The binder covered a largely hydrophobic surface on a Clostridium LytTR family DNA-binding domain-containing protein, spanning the C-terminal helix, a short helix, and the neighbouring loops and strands. No binder described here was made or tested; the structures and the effects on binding were all predicted.

Target sequence: MEKIPAKLDERILLFDPIEIDYIESQQGVNNLNIRGDKFPCTISLTDLEERLKYFGFFRCHRSYLVNLQRVKEVITWTRNSYTLSLDDKVKSSIPLSKRRLEELKDILNL

Starting nanobody (VHH): QVQLVESGGGLVQAGGSLRLSCAASGSISRYSFDGWYRQAPGKQRELVATIFNNGKSGYADSVKGRFTISRDNAKNTVYLQMNSLKPEDTAVYYCRHLQLVGDNLGGYWGQGTQVTVSS

This is the structural model for those sequences.
């Protein structure tokens, strides 16, 4: 299994993909979200997407890569506005566009 | 919803082989993603292998080359062929089924099946 490196102070921690609830990119910093804690990762979101595509990670938004194993439900806000509700410790809500929902259907039916 | 029944576990000598099956029943969607996980005593549950509906798959490094995940969409069944088994493969093996029905994403776990590899 390809482990994902992240920083904790002066150390580099290695995480199994199953430990990661989602990955969020803000202002050029990618954070692995693990049981409510955030761990910075220097690997680009596009490279993470490629590494994790067969492990059930999905690019649900420009700034988010979500572990589908953690998704509880898709919540519709409006006709074209969705969120993914996770069953992680902090019950995260992750944005999902209608276009990304259609891509999710394609990926699951590859 | 969906019920998952694992089978095929048991006791086997090191170097031997087992084939696990995970049969899904109920409201099964063709938009699915499945996997096998395992949990050894005193350890966290870990991913073993994953498979998409079209057969594309991924493996943990510890099982690459020894384990093969496959699926039979007509039977809604996912298999894990485990060859060259080692004592460290001893664990309860769980299947997981993830599917999209309309806009609803649902995840299901099996009850687990014990695999014990003796030296």
């Amino acid at each position: 299994m390809e482990k994902i490196p992240a920083k904790l102070d002066e150390r580099i921690l290695l995480f199994d993909p199953i430990e990661i609830d989602y990955i969020e990119s803000q202002q050029g910093v990618n954070n692995l979200n693990i049981r409510g804690d955030k761990f910075p990762c220097t690997i680009s979101l596009t490279d993470l997407e490629e590494r994790l595509k067969y492990f059930g990670f999905f690019r649900c938004h420009r700034s988010y890569l979500v572990n589908l194993q953690r998704v509880k439900e898709v919540i519709t806000w409006t006709r074209n506005s969705y969120t993914l509700s996770l069953d992680d410790k902090v019950k995260s809500s992750i944005p999902l566009s209608k276009r990304r929902l259609e891509e999710l259907k394609d990926i699951l039916n590859l | 919803q969906v019920q998952l029944v694992e089978s095929g576990g048991g006791l086997v000598q090191a170097g031997g082989s087992l084939r696990l099956s995970c049969a899904a029943s109920g409201s099964i969607s063709r938009y699915s993603f499945d996997g096998w996980y395992r949990q050894a005593p005193g350890k966290q549950r870990e991913l073993v292998a994953t498979i998409f509906n079209n057969g594309k798959s991924g493996y943990a490094d510890s099982v690459k080359g020894r384990f093969t995940i496959s699926r039979d969409n007509a039977k809604n069944t996912v298999y894990l062929q485990m060859n060259s088994l080692k004592p460290e493969d001893t664990a309860v093996y769980y299947c997981r089924h993830l599917q999209l029905v309309g806009d609803n994403l649902g995840g299901y776990w099996g009850q687990g099946t014990q695999v014990t590899v003796s030296s």

Residues were numbered sequentially along each chain, not by an antibody scheme. In the starting model, binder Y31 and L100 lay against target K105 and L108. Binder F33 covered target F55, G56 and Q69, while binder F52 met target Y54, I107 and L110.

Y31S+F33Y+L98G made predicted binding weaker than that of the starting design. The mutations removed the ring lying on the target's C-terminal helix, added a hydroxyl at binder position 33, and deleted the side chain touching target L68. Lost hydrophobic packing was a plausible cause, but the mutant could not be placed reliably.

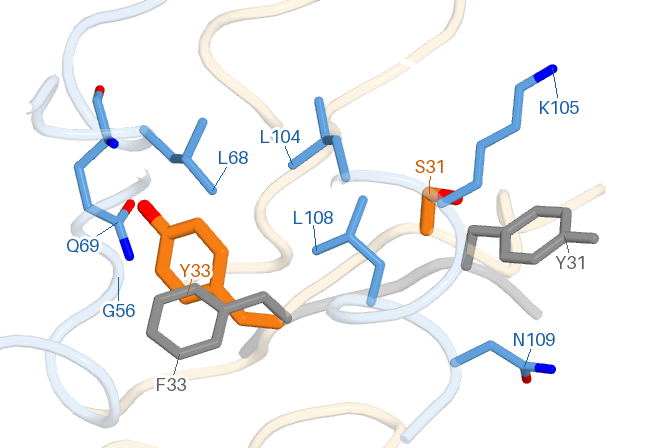
F33Y and Y31S laid onto the earlier pose, with old side chains gray, new ones orange, and target residues, including G56, Q69 and L108, blue. Here and below, any dashes link polar atoms that lie close in one sampled model; the text counts only contacts that most of the models share.

For mutant Y31N+F33I+L100I, the predicted affinity flag was down. Two aromatic rings were lost, and the leucine against target K105 and L108 changed its branching. With no dependable model of the complex, the cost could not be assigned to any one mutation.

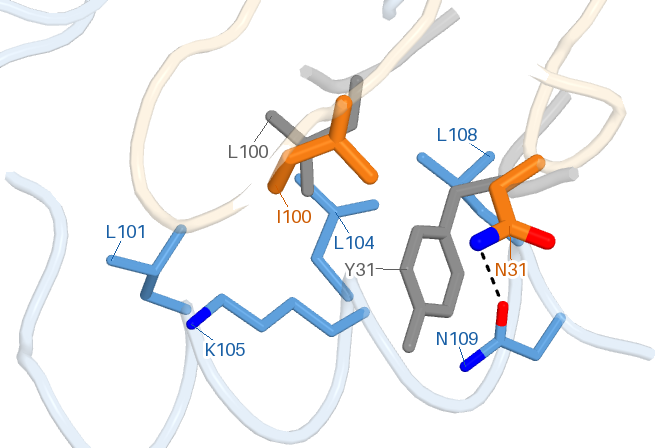
L100I and Y31N beside target K105, L108 and N109.

L98V, within the binder's CDR3, was predicted to disfavor binding. The leucine had rested on target L68. The shorter valine may have left a gap in this setting, although the mutant's binding geometry was uncertain.

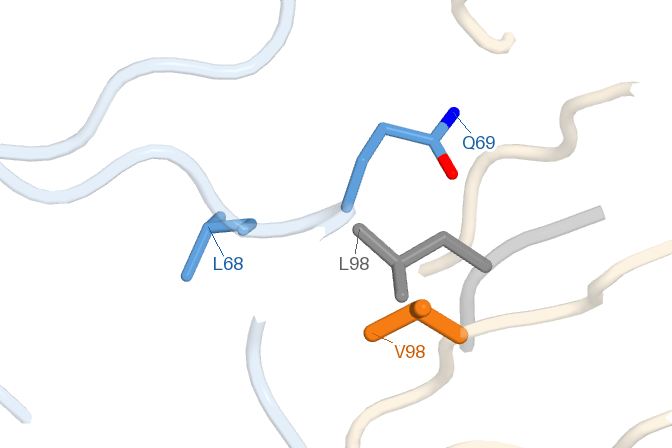
L98V with target L68 and Q69.

Introducing F33H+N53S+L98V into the binder decreased its predicted affinity. Histidine made the ring over target F55 and G56 more polar, whereas binder N53 had only grazed target L108 and N109. No reliable complex emerged, and L98V alone might have accounted for the decline.

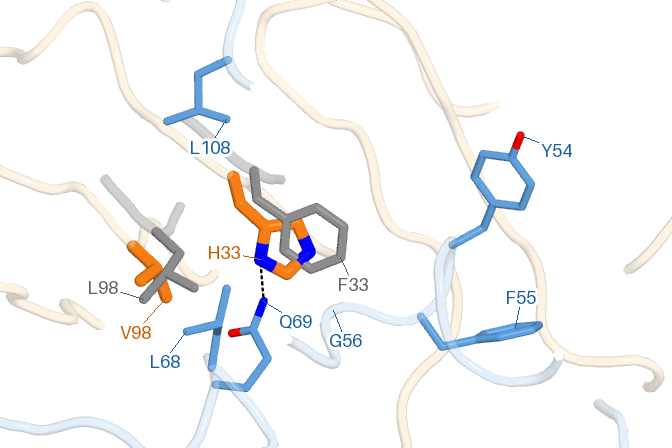
F33H and L98V near target F55, G56, L68 and Q69.

F33L+G58V+L100S made computed binding weaker. Serine gave up the hydrophobic side chain on target K105 and L108, valine added bulk near target Y54 and F55, and binder position 33 lost its ring. Any of these could have mattered, and the pose was unresolved.

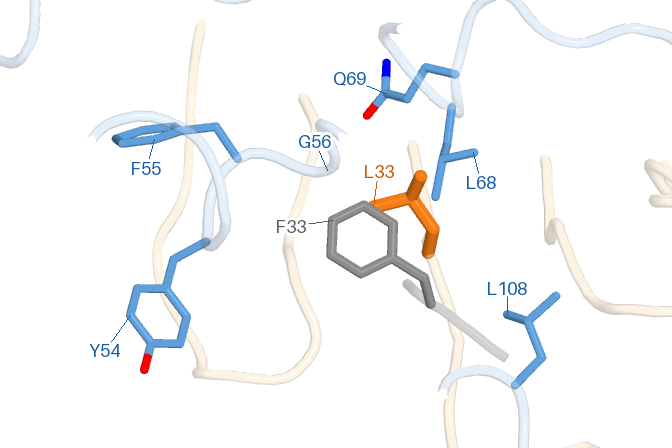
F33L among target F55, G56, L68 and Q69.

For Y31Q, the predicted affinity flag was essentially flat, and the starting design remained the running best. Glutamine kept the packing against target L108 and N109 and exchanged contact with target K105 for a hydrogen bond to its backbone. An aromatic ring therefore seemed dispensable here.

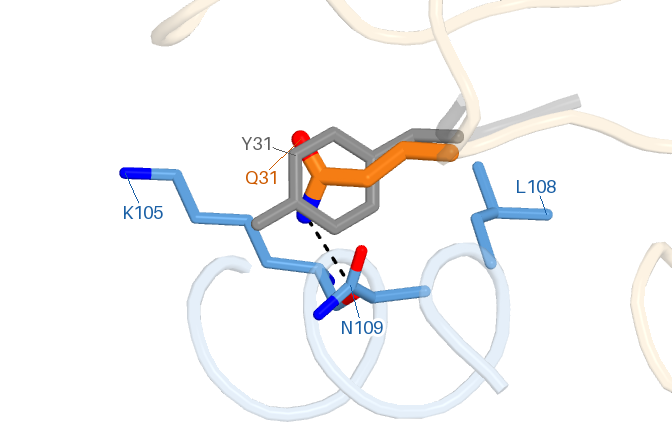
Y31Q with target K105, L108 and N109.

N53R+S57A+G107A was predicted to favor binding, and this mutant became the running best. Binder A107 formed a backbone-to-backbone hydrogen bond with target K72, where glycine had made no lasting contact. Binder R53 remained peripheral, and position 57 lost its faint touch on target Y54.

Elsewhere, binder L47 gained packing on target Q69, while binder Y37 and T50 lost hydrogen bonds. The less flexible alanine may have steadied CDR3 against the target strand, but its contribution was not isolated.

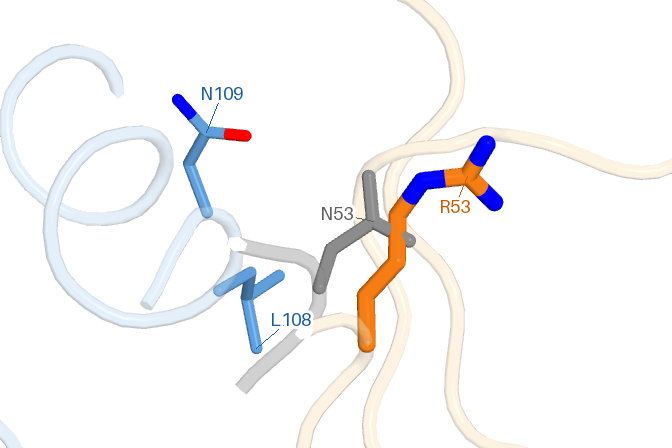
N53R near target L108 and N109.

Introducing D34M+F52W greatly decreased predicted affinity relative to the new running best. Binder F52 had sat among target Y54, I107 and L110, while binder D34 had no persistent partner on the target. The mutant could not be positioned with confidence, leaving open whether the larger ring, the replaced aspartate or their combination was responsible.

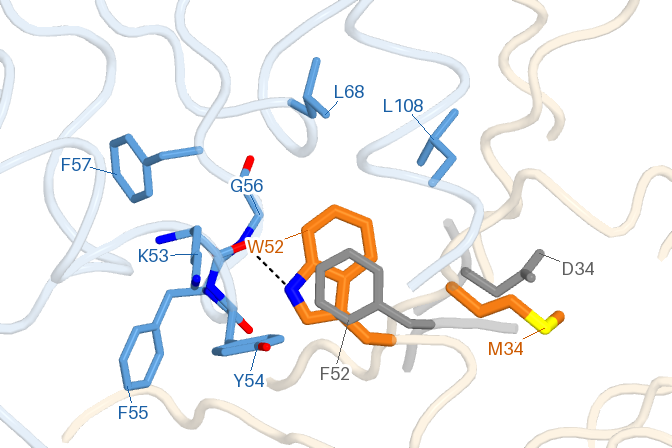
F52W and D34M with target Y54, G56, L68 and L108.

R96H+G106H made modelled binding weaker. Binder R96 had donated hydrogen bonds to the backbone of target L68 and V71; histidine kept only the packing on target Q69. Binder position 106 lost its light contact with target K72. Histidine probably lacked arginine's reach, and the contacts regained by binder Y37 apparently did not compensate.

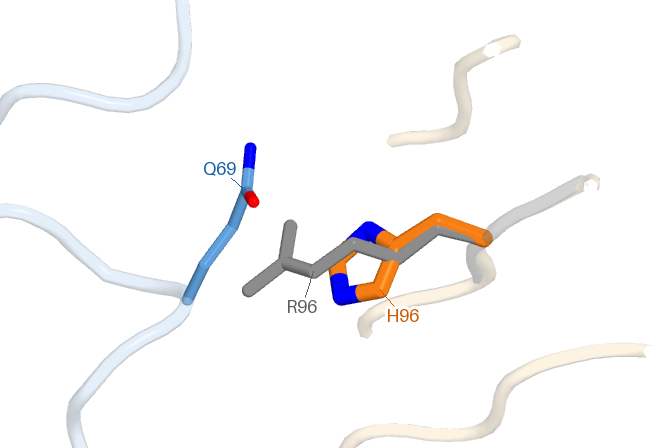
R96H beside target Q69, with the old binder laid onto the new pose.

For F33I+L98V+G106R, the predicted affinity flag was up, and all three mutations were carried forward. Binder position 33 shifted from target G56, L68 and Q69 to L108. Binder V98 only brushed target L68 and V71, and R106 came loosely alongside target K72 and E73. Binder T50 and F52 gained packing on target F55 and G56, respectively.

Repacking, or a positive charge near target E73, might have helped. Both F33I and L98V had appeared in poorer mutants, so their effects may have depended on context or been outweighed.

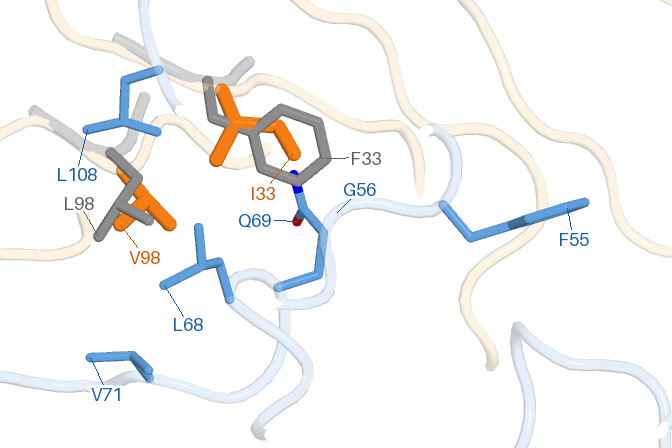
F33I and L98V among target G56, L68, V71 and L108.

I33N+L105N+A107L was predicted to strongly disfavor binding. Binder I33 had touched target L108, and binder L105 had nestled against target V71, V74 and L104. Polar asparagines seemed poorly suited to those patches, and leucine may have crowded target K72, but no trustworthy pose was available to confirm either idea.

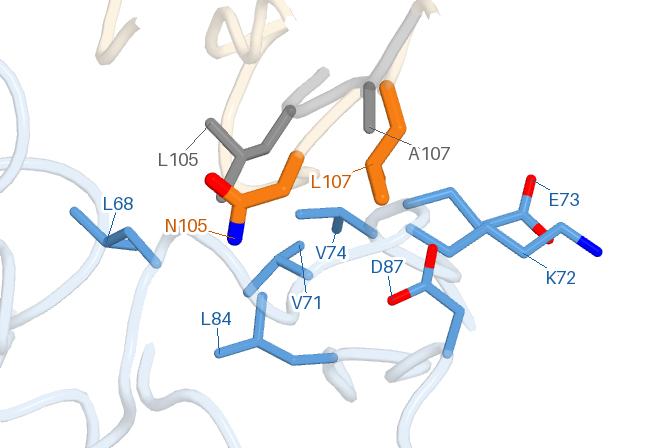
L105N and A107L laid onto the earlier pose, near target V71, K72 and V74.

Introducing F52W+N104D increased predicted affinity and gave a new running best. Tryptophan kept contact with target G56 and I107, traded Y54 and L110 for L68 and L108, and hydrogen-bonded to the backbone of target K53. Binder position 104, previously out of contact, just skimmed target V74. Binder G58 also gained a backbone hydrogen bond with target Y54.

The indole's broad face and NH donor offered a likely explanation, though N104D could have contributed. The earlier decline with D34M+F52W thus seemed to reflect D34M or the surrounding sequence.

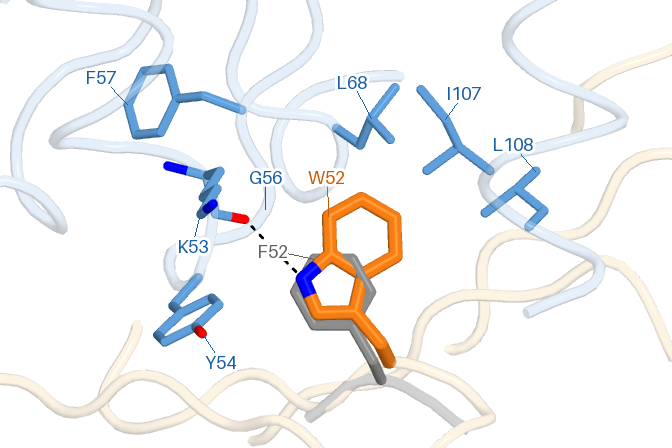
F52W with target K53, G56, L68, I107 and L108.

Y31I+R53F+R106W made predicted binding far weaker. In the running best, binder R106 had formed a salt bridge with target E73, which tryptophan could not supply. Isoleucine may also have fitted poorly against target L108 and N109, whereas binder R53 had made little contact. The complex was too uncertain to distinguish these effects.

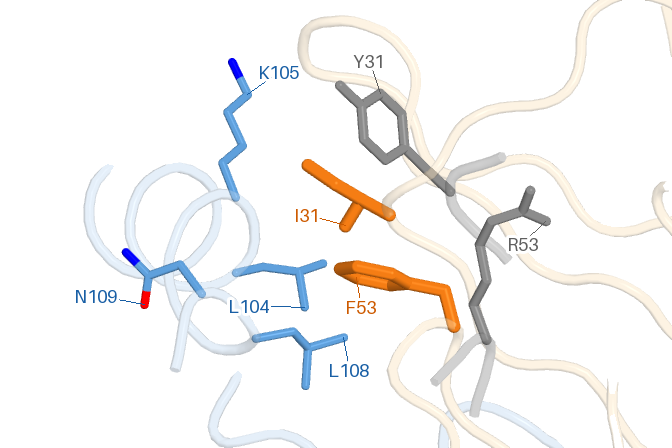
Y31I and R53F near target K105, L108 and N109.

For I33P+D103M, the predicted affinity flag was sharply down. Binder D103 had hydrogen-bonded to target Y82 and paired with target K105, despite lying near the like-charged E102. Methionine could replace neither bond, and proline may have distorted the binder backbone beside target L68 and L108. No convincing pose was found.

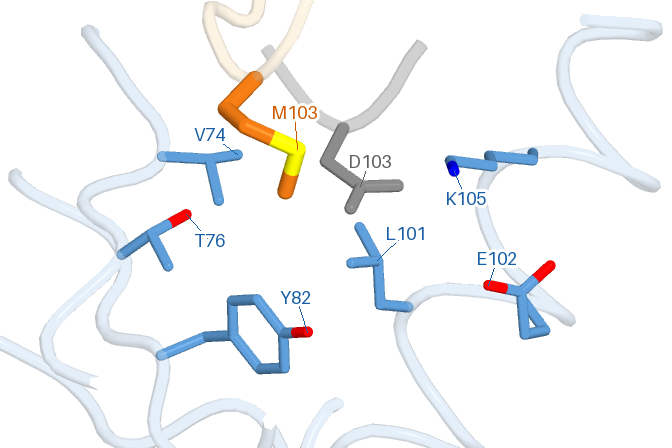
D103M with target Y82, L101, E102 and K105.

L105T, within the binder's CDR3, was predicted to heavily disfavor binding. Leucine had packed against target V71, V74 and L104 while its backbone paired with V74. The new geometry was unresolved, but the shorter, more polar threonine probably failed to fill this hydrophobic site.

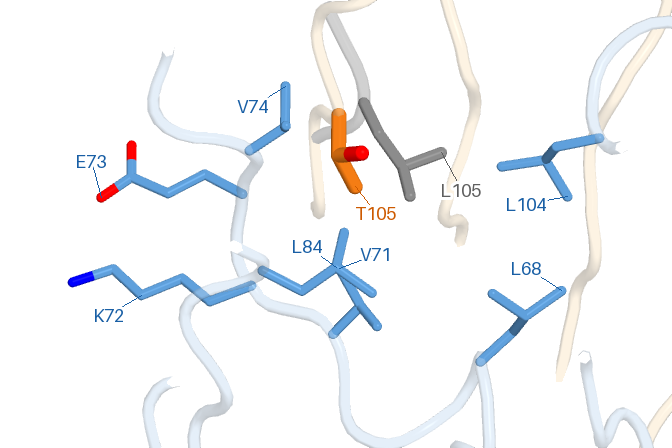
L105T laid onto the earlier pose, among target V71, V74 and L104.

Introducing Y31I+T50D greatly decreased computed affinity. Binder T50 had touched target F55 and hydrogen-bonded to target Q69, so aspartate may have buried an unpaired charge. The mutant had no reliable placement, however, and Y31I, never tried alone, could have shared the cost.

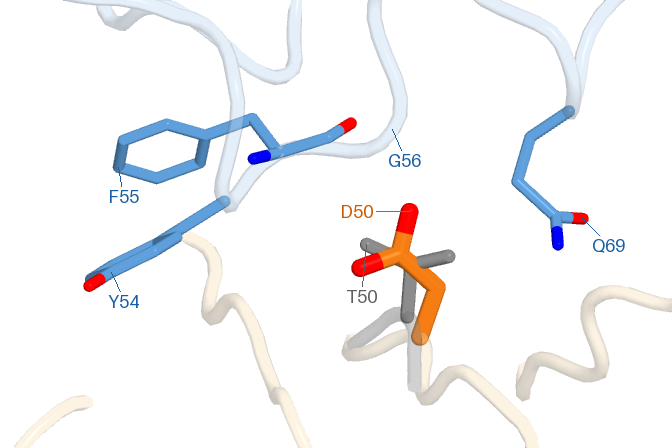
T50D laid onto the earlier pose, beside target F55 and Q69.

A57V made predicted binding much weaker. The alanine had only a glancing contact with target Y54, which did not explain so large a loss, and the mutant's pose was uncertain. Branched valine might have disturbed the backbone pairing between neighbouring binder G58 and target Y54.

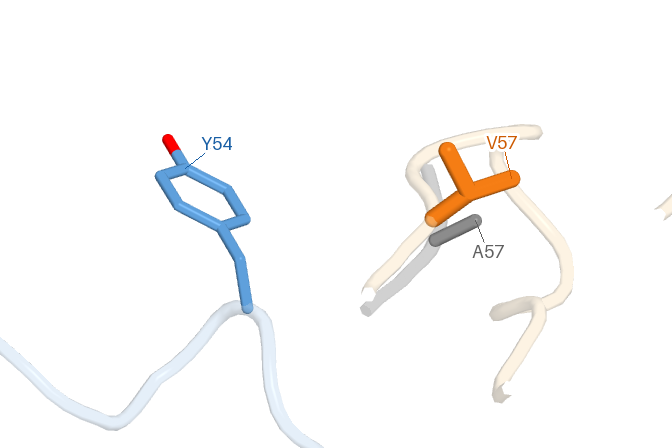
A57V next to target Y54.

For I28V, the predicted affinity flag was up, and the mutation was kept. Neither side chain made steady contact with the target, and the only new proximity, binder D61 to target E2, brought like charges together. The contacts did not explain the gain.

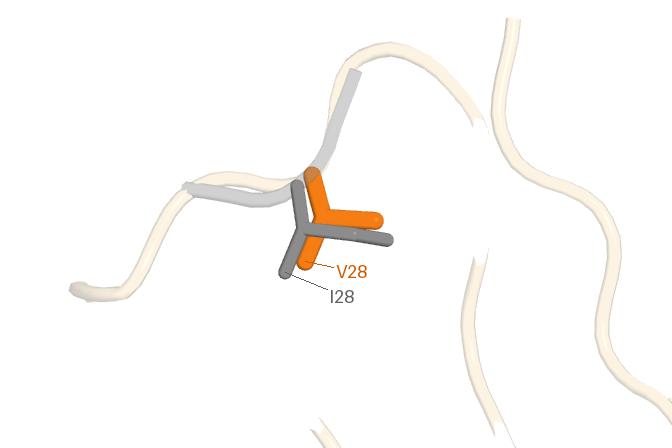
I28V, with no target residue close enough to be drawn.

The overall best design carried I28V+F33I+F52W+N53R+S57A+L98V+N104D+G106R+G107A. It was predicted to bind far better than the start, with a confidently modelled interface.

Final sequence: QVQLVESGGGLVQAGGSLRLSCAASGSVSRYSIDGWYRQAPGKQRELVATIWRNGKAGYADSVKGRFTISRDNAKNTVYLQMNSLKPEDTAVYYCRHVQLVGDDLRAYWGQGTQVTVSS

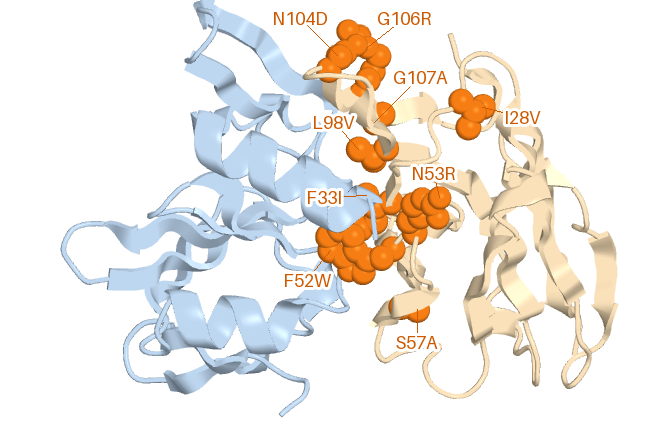
The whole final complex, with the target pale blue, the binder pale orange, and side chains differing from the start as orange spheres.

Taken together, the predictions favored hydrophobic packing bordered by specific polar contacts. The packing came from binder W52 and I33 around target G56 and L68, binder L100 on the target's C-terminal helix, and binder L105 on target V71 and V74. Of these, leucine at 105 had the clearest support from a single mutation. Binder position 31 accepted tyrosine or glutamine in the starting design.

Around this core, the favored designs offered a long hydrogen-bond donor at binder 96, an acid at 103 for target Y82 and K105, arginine at 106 for target E73, and neutral threonine at 50 for target Q69. They also paired the backbones of binder G58, L105 and A107 with target Y54, V74 and K72, respectively. The predictions argued against valine at binder 57 and small polar residues at 105. Less directly, through combined mutations, they disfavored charge at 50, polar residues or proline at 33, bulk at 58 or 107, and removal of the charged side chains at 96, 103 and 106.